# Variants of a minibinder against acyl-[acyl-carrier-protein] desaturase

The target was an acyl-[acyl-carrier-protein] desaturase from Actinomycetes.

Target sequence: MTEALAETERVLRELEPAVERLLERHLATAREWFPHQYVPWSAARDYDGPLDGTAWSPEQTALPQAVQDVLVVNLLTEDNLPSYHFEIATRFGRDGAWGTWVHRWTAEEDRHASVLRAYVHARRVVDPIALENLRMRHVGTGYHSGATTPLHALAYVTVQELATRQAHRNAGTACGDQVGEQLMARIAADENLHMLFYRDLFADALALYPGAALAALADVLEHFEMPGAMIPGFRRRAARIAASGIYNLDVHLEHVVAPLVRALKVTSLAGLGAVGEQAQERLGAHVEQLAERGARARELFERMEAVSRSSE

Starting binder sequence: NEEKRKKLAKLLVEFLYVQFGKEIVKNEDNSYETLVEMLRDELDPPFDEDELRKFIEEVKRLIRQ

Modelled complex:
Amino acid sequence: MTEALAETERVLRELEPAVERLLERHLATAREWFPHQYVPWSAARDYDGPLDGTAWSPEQTALPQAVQDVLVVNLLTEDNLPSYHFEIATRFGRDGAWGTWVHRWTAEEDRHASVLRAYVHARRVVDPIALENLRMRHVGTGYHSGATTPLHALAYVTVQELATRQAHRNAGTACGDQVGEQLMARIAADENLHMLFYRDLFADALALYPGAALAALADVLEHFEMPGAMIPGFRRRAARIAASGIYNLDVHLEHVVAPLVRALKVTSLAGLGAVGEQAQERLGAHVEQLAERGARARELFERMEAVSRSSE
Amino acid sequence: NEEKRKKLAKLLVEFLYVQFGKEIVKNEDNSYETLVEMLRDELDPPFDEDELRKFIEEVKRLIRQ
Repeated sequence: MTEALAETERVLRELEPAVERLLERHLATAREWFPHQYVPWSAARDYDGPLDGTAWSPEQTALPQAVQDVLVVNLLTEDNLPSYHFEIATRFGRDGAWGTWVHRWTAEEDRHASVLRAYVHARRVVDPIALENLRMRHVGTGYHSGATTPLHALAYVTVQELATRQAHRNAGTACGDQVGEQLMARIAADENLHMLFYRDLFADALALYPGAALAALADVLEHFEMPGAMIPGFRRRAARIAASGIYNLDVHLEHVVAPLVRALKVTSLAGLGAVGEQAQERLGAHVEQLAERGARARELFERMEAVSRSSE
Repeated sequence: NEEKRKKLAKLLVEFLYVQFGKEIVKNEDNSYETLVEMLRDELDPPFDEDELRKFIEEVKRLIRQ
């Protein structure tokens, strides 16, 4: 335990110059935006209760079921920010460049739940009481990272930010509401900058600890789960989301795993040692496995469509 | 058309199994009920629930082999 803490402190210290550099880049690149400008306030109306407005009812919802599912999953995932802040503050620290990043990242992320919740309520997307009950349960349970080392934590947040970017982008495209699309595209732009920060920091970690960092990436990708996996009813919602094409194996491979493997130049890394070479093979096998599963899923979906169109 | 519905139900179960892997077979969040609910919602007219459960069990058995 004391040896693990010393190694953690050393890794964080050795990466801090990169954190400083990437933080400066982030602050120079990030675009200022304001959540209140993305919410359709004039389309909203008071709910029942103290303001004596109109109760929610199912016919008020204009969005398809799969879009409702992804908005609920995305929103509740963002709501667990207190747990995510606790995780990264505990693992990366609260002082220096790391602490500055931790607090800046948290401040930027807080906008995501805020704006998305306002949109969901303004558009009466789902039952607001049911949504609040889910939030109370999910946030009240908290989030427990499975990361065992700083390198695992860094690999995970790199993959997670890219996956979340894509989930928000695709939800916006699928919703059929230009206001919702603009809002979710703005969130996805934040996630992209967070991913670039973590990805490039992970590239520096690969340079310093090639075998260990690549092994951490392989571990993370082989067992990857979205942070929202703990949401009550997540699997049911995720099944509909995947079937709709909003986020499935093809999306995960093509827009998350493959781009990350390519950007980090995984297949051309040298000097890895035995552990790193094994991790390189594991990553290649994982990509192939995802491709095979994705191809099978597409074949099955095409057969389902063909049967549906059949006059038999 | 019952033959069409049965064919679609089997294909949908296989699709979901490939998409989510082994986690569907675990008794977490009533995964069988999720698959049954999804098939019911996606098929018209509604499929018999007992037949869906039997199909799901058979597909799971075949995939595990």

All structures and outcomes were computational predictions, and none was tested experimentally.

## F15R

F15R left predicted binding essentially unchanged. In binder helix 1, F15 had contacted target A243, A297, L300, F301 and M304, whereas arginine retained only L300 and F301. The binder shifted and gained contacts elsewhere with target R235, F301 and S308, which may have offset the loss. The starting design remained the baseline.

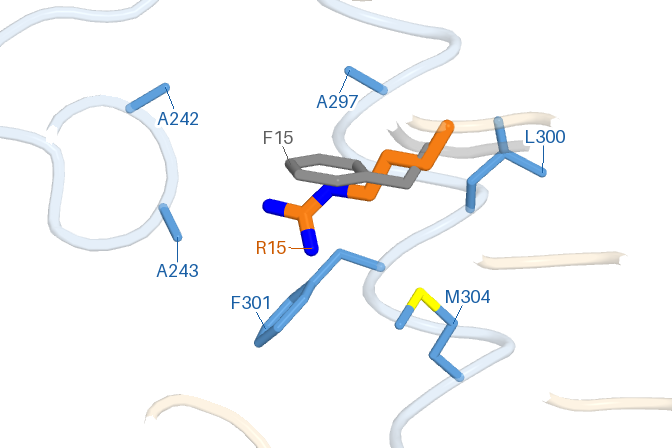
F15R, with the old side chain in gray, the new one in orange and target residues, including A297, L300, F301 and M304, in blue. Dashes in these pictures mark polar contacts in a single prediction; some don't hold up in repeat predictions, and the text doesn't count them.

## E42I

With E42I, predicted affinity rose sharply. The glutamate in binder helix 3 had lacked a stable partner, while I42 formed a backbone hydrogen bond to target R235 in an altered pose. Such a bond does not require isoleucine, so exchanging a charge for a nonpolar group may have acted indirectly, through the binder's placement. This variant became the baseline.

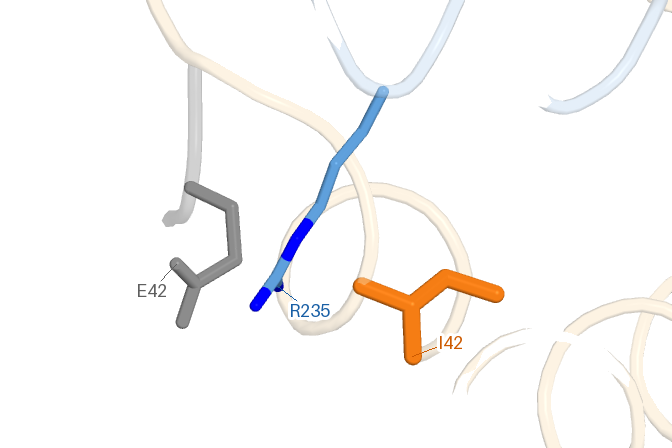
E42I near target R235, with the previous binder superimposed on the new pose.

## L43Q

L43Q was predicted to weaken binding. L43, in binder helix 3, had rested against target R235 and R236, but glutamine found no lasting contact. The pose changed, and binder F20 also lost target R235. The polar amide was probably a poor substitute for leucine's nonpolar surface, and L43 was retained.

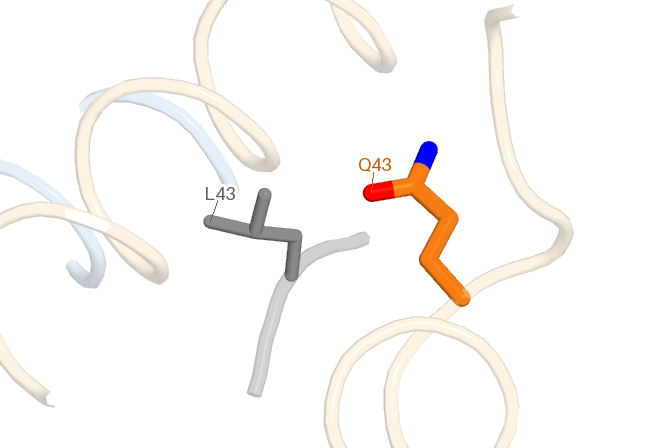
L43Q, with the previous binder superimposed on the new pose and no target residue near enough to show.

## L11Y

Computed binding stayed about level with L11Y. In binder helix 1, tyrosine preserved leucine's contacts with target R303 and M304 and extended to L300 and V307 as the pose adjusted. The ring's wider reach brought no evident benefit, and the baseline stood.

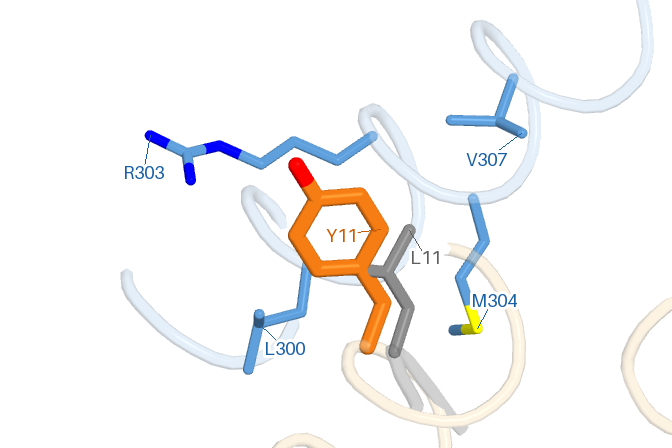
L11Y beside target L300, R303, M304 and V307.

## L12F

L12F increased predicted affinity. L12, in binder helix 1, had only grazed target M304, whereas phenylalanine packed against it, plausibly because aromatic rings pair well with methionine. The binder also moved, bringing its V18, Q19 and D29 into contact with target L300, L249 and R235, respectively. The replacement joined E42I in the baseline.

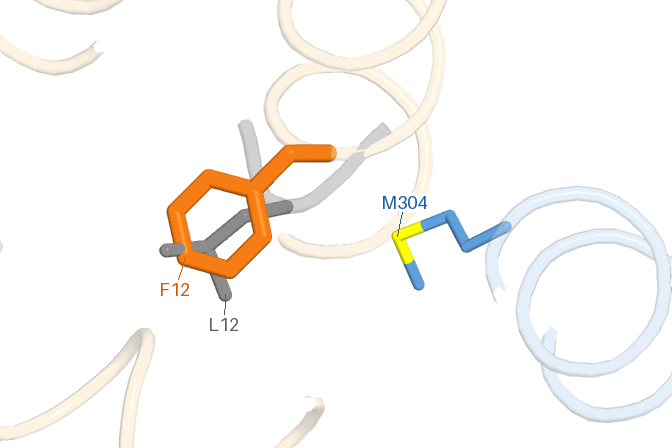
L12F beside target M304.

## I42A

Predicted affinity fell with I42A. In the pose adopted after L12F, binder I42 lay against target F301, a ring that alanine's methyl group scarcely reached. This suggested that nonpolar bulk now contributed directly at this position, and isoleucine was kept.

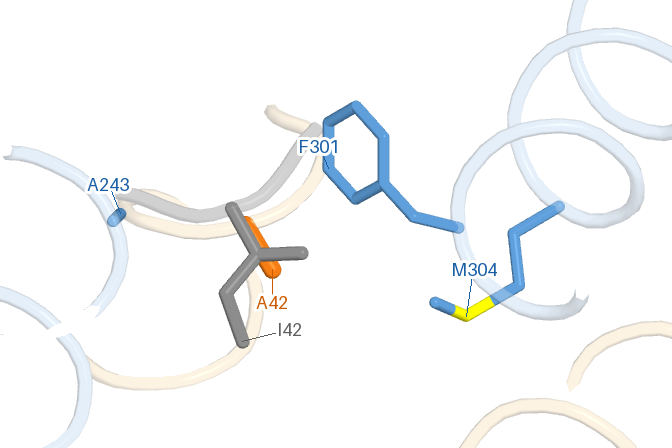
I42A with target A243, F301 and M304.

## L8P

L8P greatly reduced predicted binding. L8, in binder helix 1, had contacted target M304 and V307, but proline kept only V307. One turn away, binder K4 lost its packing with target V307 and S308 and its hydrogen bond to the S308 backbone. Proline cannot donate a helical backbone hydrogen bond and may have distorted this segment. The variant was discarded.

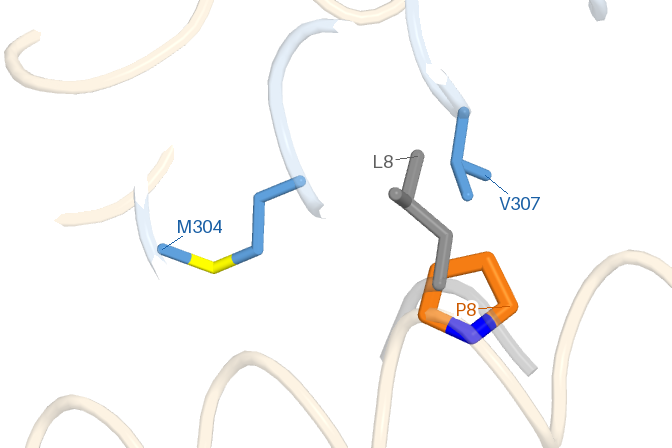
L8P next to target M304 and V307.

## E49K

E49K made little difference to predicted affinity. Neither glutamate nor lysine engaged the target consistently from this site in binder helix 4, which probably explained the tolerance of a charge reversal. Binder D29, N30 and M38 lost contact with target R235, while binder I24 gained it. The replacement was not adopted.

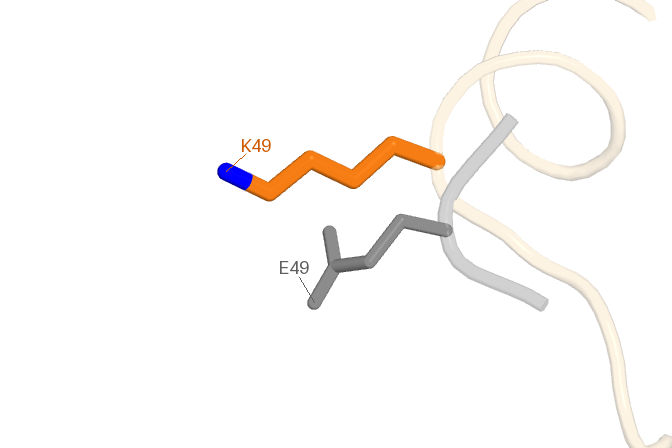
E49K, with no target residue near enough to show.

## F15N

Computed binding went down steeply with F15N. Binder F15 had packed against target A297, L300 and M304. Asparagine still touched the latter two and hydrogen-bonded to the A297 backbone, while binder Q19 lost target L249. The new bond apparently could not replace a broad packing surface. Arginine, tolerated earlier, is much longer and had been tried on a different baseline. F15 stayed.

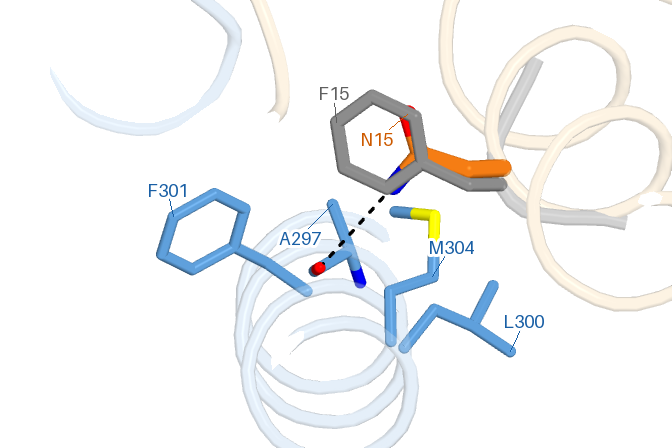
F15N among target A297, L300, F301 and M304.

## E14V

E14V caused a large decrease in predicted affinity. E14, in binder helix 1, had formed a salt bridge with target R296 and leaned on L300. The variant could not be placed reliably on the target, so valine's contacts were unknown. Loss of the charge pair was a plausible cause, and glutamate was retained.

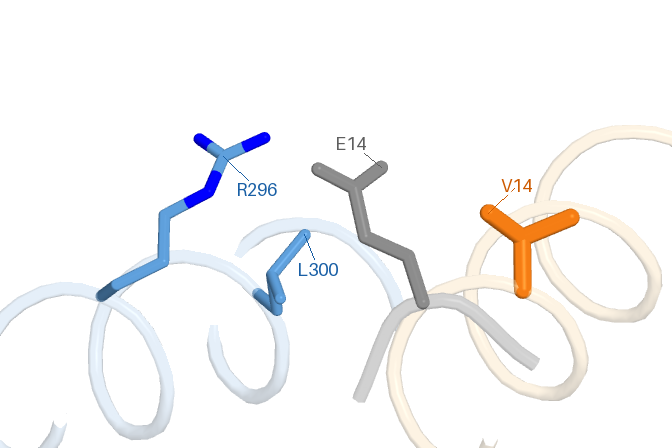
E14V near target R296 and L300, with the variant superimposed on the earlier pose.

## F15L

Predicted binding was reduced by F15L. Leucine touched the same target residues as phenylalanine, A297, L300 and M304, although binder Q19 again lost target L249. The penalty was milder than for asparagine, suggesting that on this baseline a smaller nonpolar group partly substituted for the ring. The variant was set aside.

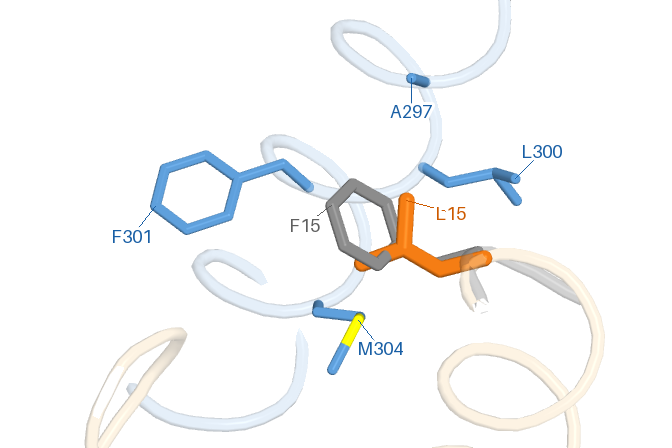
F15L among target A297, L300, F301 and M304.

## L43Y

L43Y lowered predicted affinity. Binder L43 now sat against target M304, E305 and S308, and tyrosine gave up E305 while adding a hydrogen bond to S308. Together with L43Q, this suggested that an aliphatic side chain suited the position better than one with a polar tip. Leucine was kept.

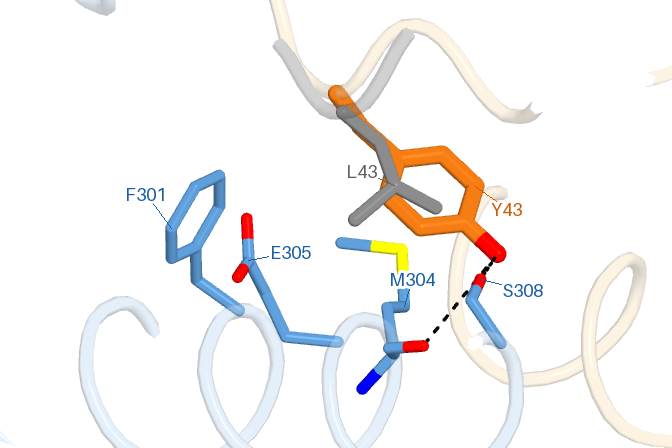
L43Y with target F301, M304, E305 and S308.

## D41E

With D41E, predicted binding was effectively unchanged. Both acids, in binder helix 3, packed against target R240 and formed a salt bridge with it, so the extra methylene appeared to add nothing. The replacement was not carried forward.

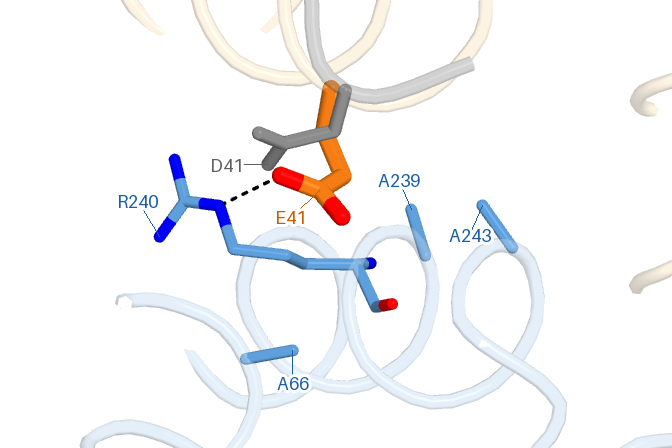
D41E near target A239, R240 and A243.

## F20Q

Computed binding dropped with F20Q. F20, in binder helix 1, had covered target A238 and A239, whereas glutamine merely brushed R293. The binder shifted, and although its F15 gained contacts, its E14 and E28 lost their salt bridges to target R296 and R235. The ring probably helped hold the pose by lying over the small alanines, and it was retained.

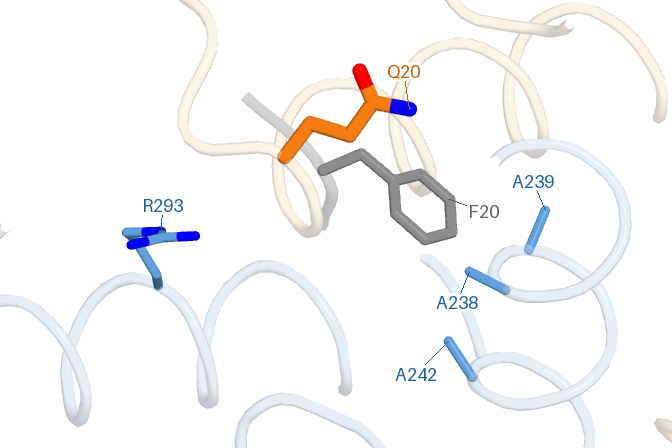
F20Q with target A238, A239, A242 and R293.

## E28W

Predicted affinity held roughly steady with E28W. In a binder loop, tryptophan gave up glutamate's salt bridge to target R235 but still packed there and reached A239. Other binder residues lost contacts with target R235 or gained them with R240, A242 and A243, so the changes may have cancelled out. The baseline kept E28.

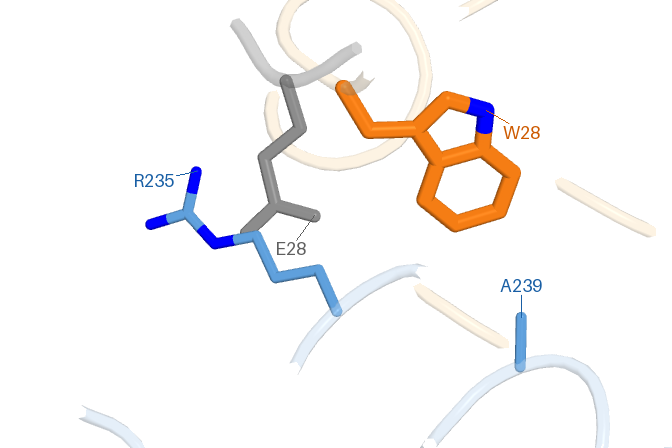
E28W beside target R235 and A239.

## D41I

D41I was predicted to strengthen binding. Isoleucine, in binder helix 3, surrendered the salt bridge to target R240 but stayed against that residue and added A239, while binder Q19 lost target L249. Since the longer acid had brought no gain, nonpolar packing against alanine and the arginine's aliphatic stem seemed more valuable here than charge pairing. This variant became the baseline.

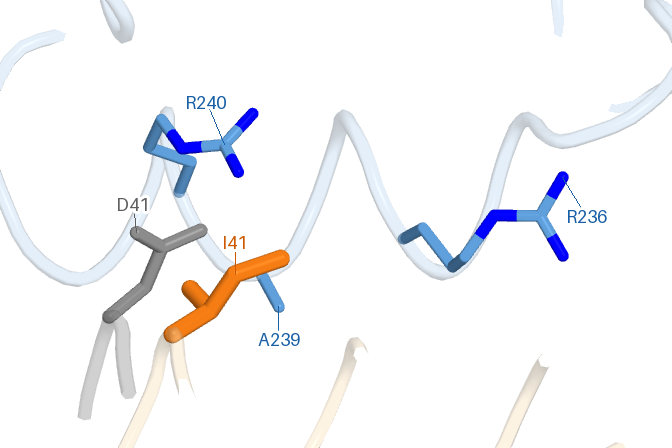
D41I beside target R236, A239 and R240.

## L12F+D41I+E42I

The best design carried L12F+D41I+E42I. Its predicted affinity was far above that of the starting binder, and its interface was modelled with confidence.

Final binder sequence: NEEKRKKLAKLFVEFLYVQFGKEIVKNEDNSYETLVEMLRIILDPPFDEDELRKFIEEVKRLIRQ

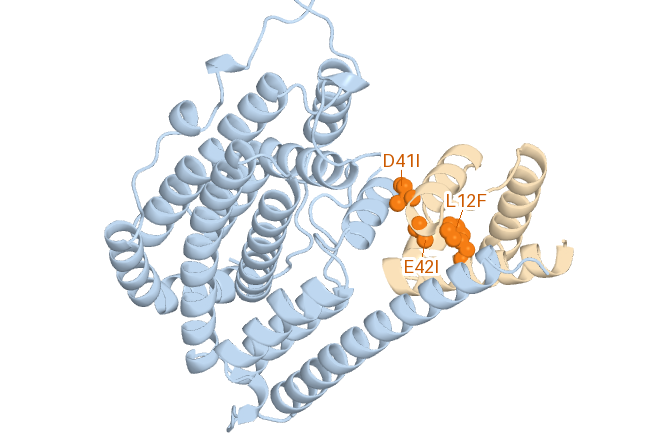
The final complex, with the target in pale blue, the binder in pale orange and the side chains of L12F+D41I+E42I as orange spheres.

The predictions favored a largely nonpolar face on binder helix 1 against the target helix spanning R293 to S308. Binder L8, F12 and F15 gathered around target M304, with phenylalanine preferred over leucine at positions 12 and 15. Binder E14 supplied an acid for target R296, and binder F20 a ring over target A238 and A239. On binder helix 3, the predictions favored branched aliphatic side chains: I41 against target A239 and R240, I42 against F301, and L43 against M304, E305 and S308.

Added bulk at binder positions 11 and 28, or a reversed charge at 49, offered no predicted advantage. The predictions argued against proline at 8, valine in place of the acid at 14, smaller side chains at 15 or 42, and polar-tipped replacements at 20 or 43, even where a replacement added a hydrogen bond.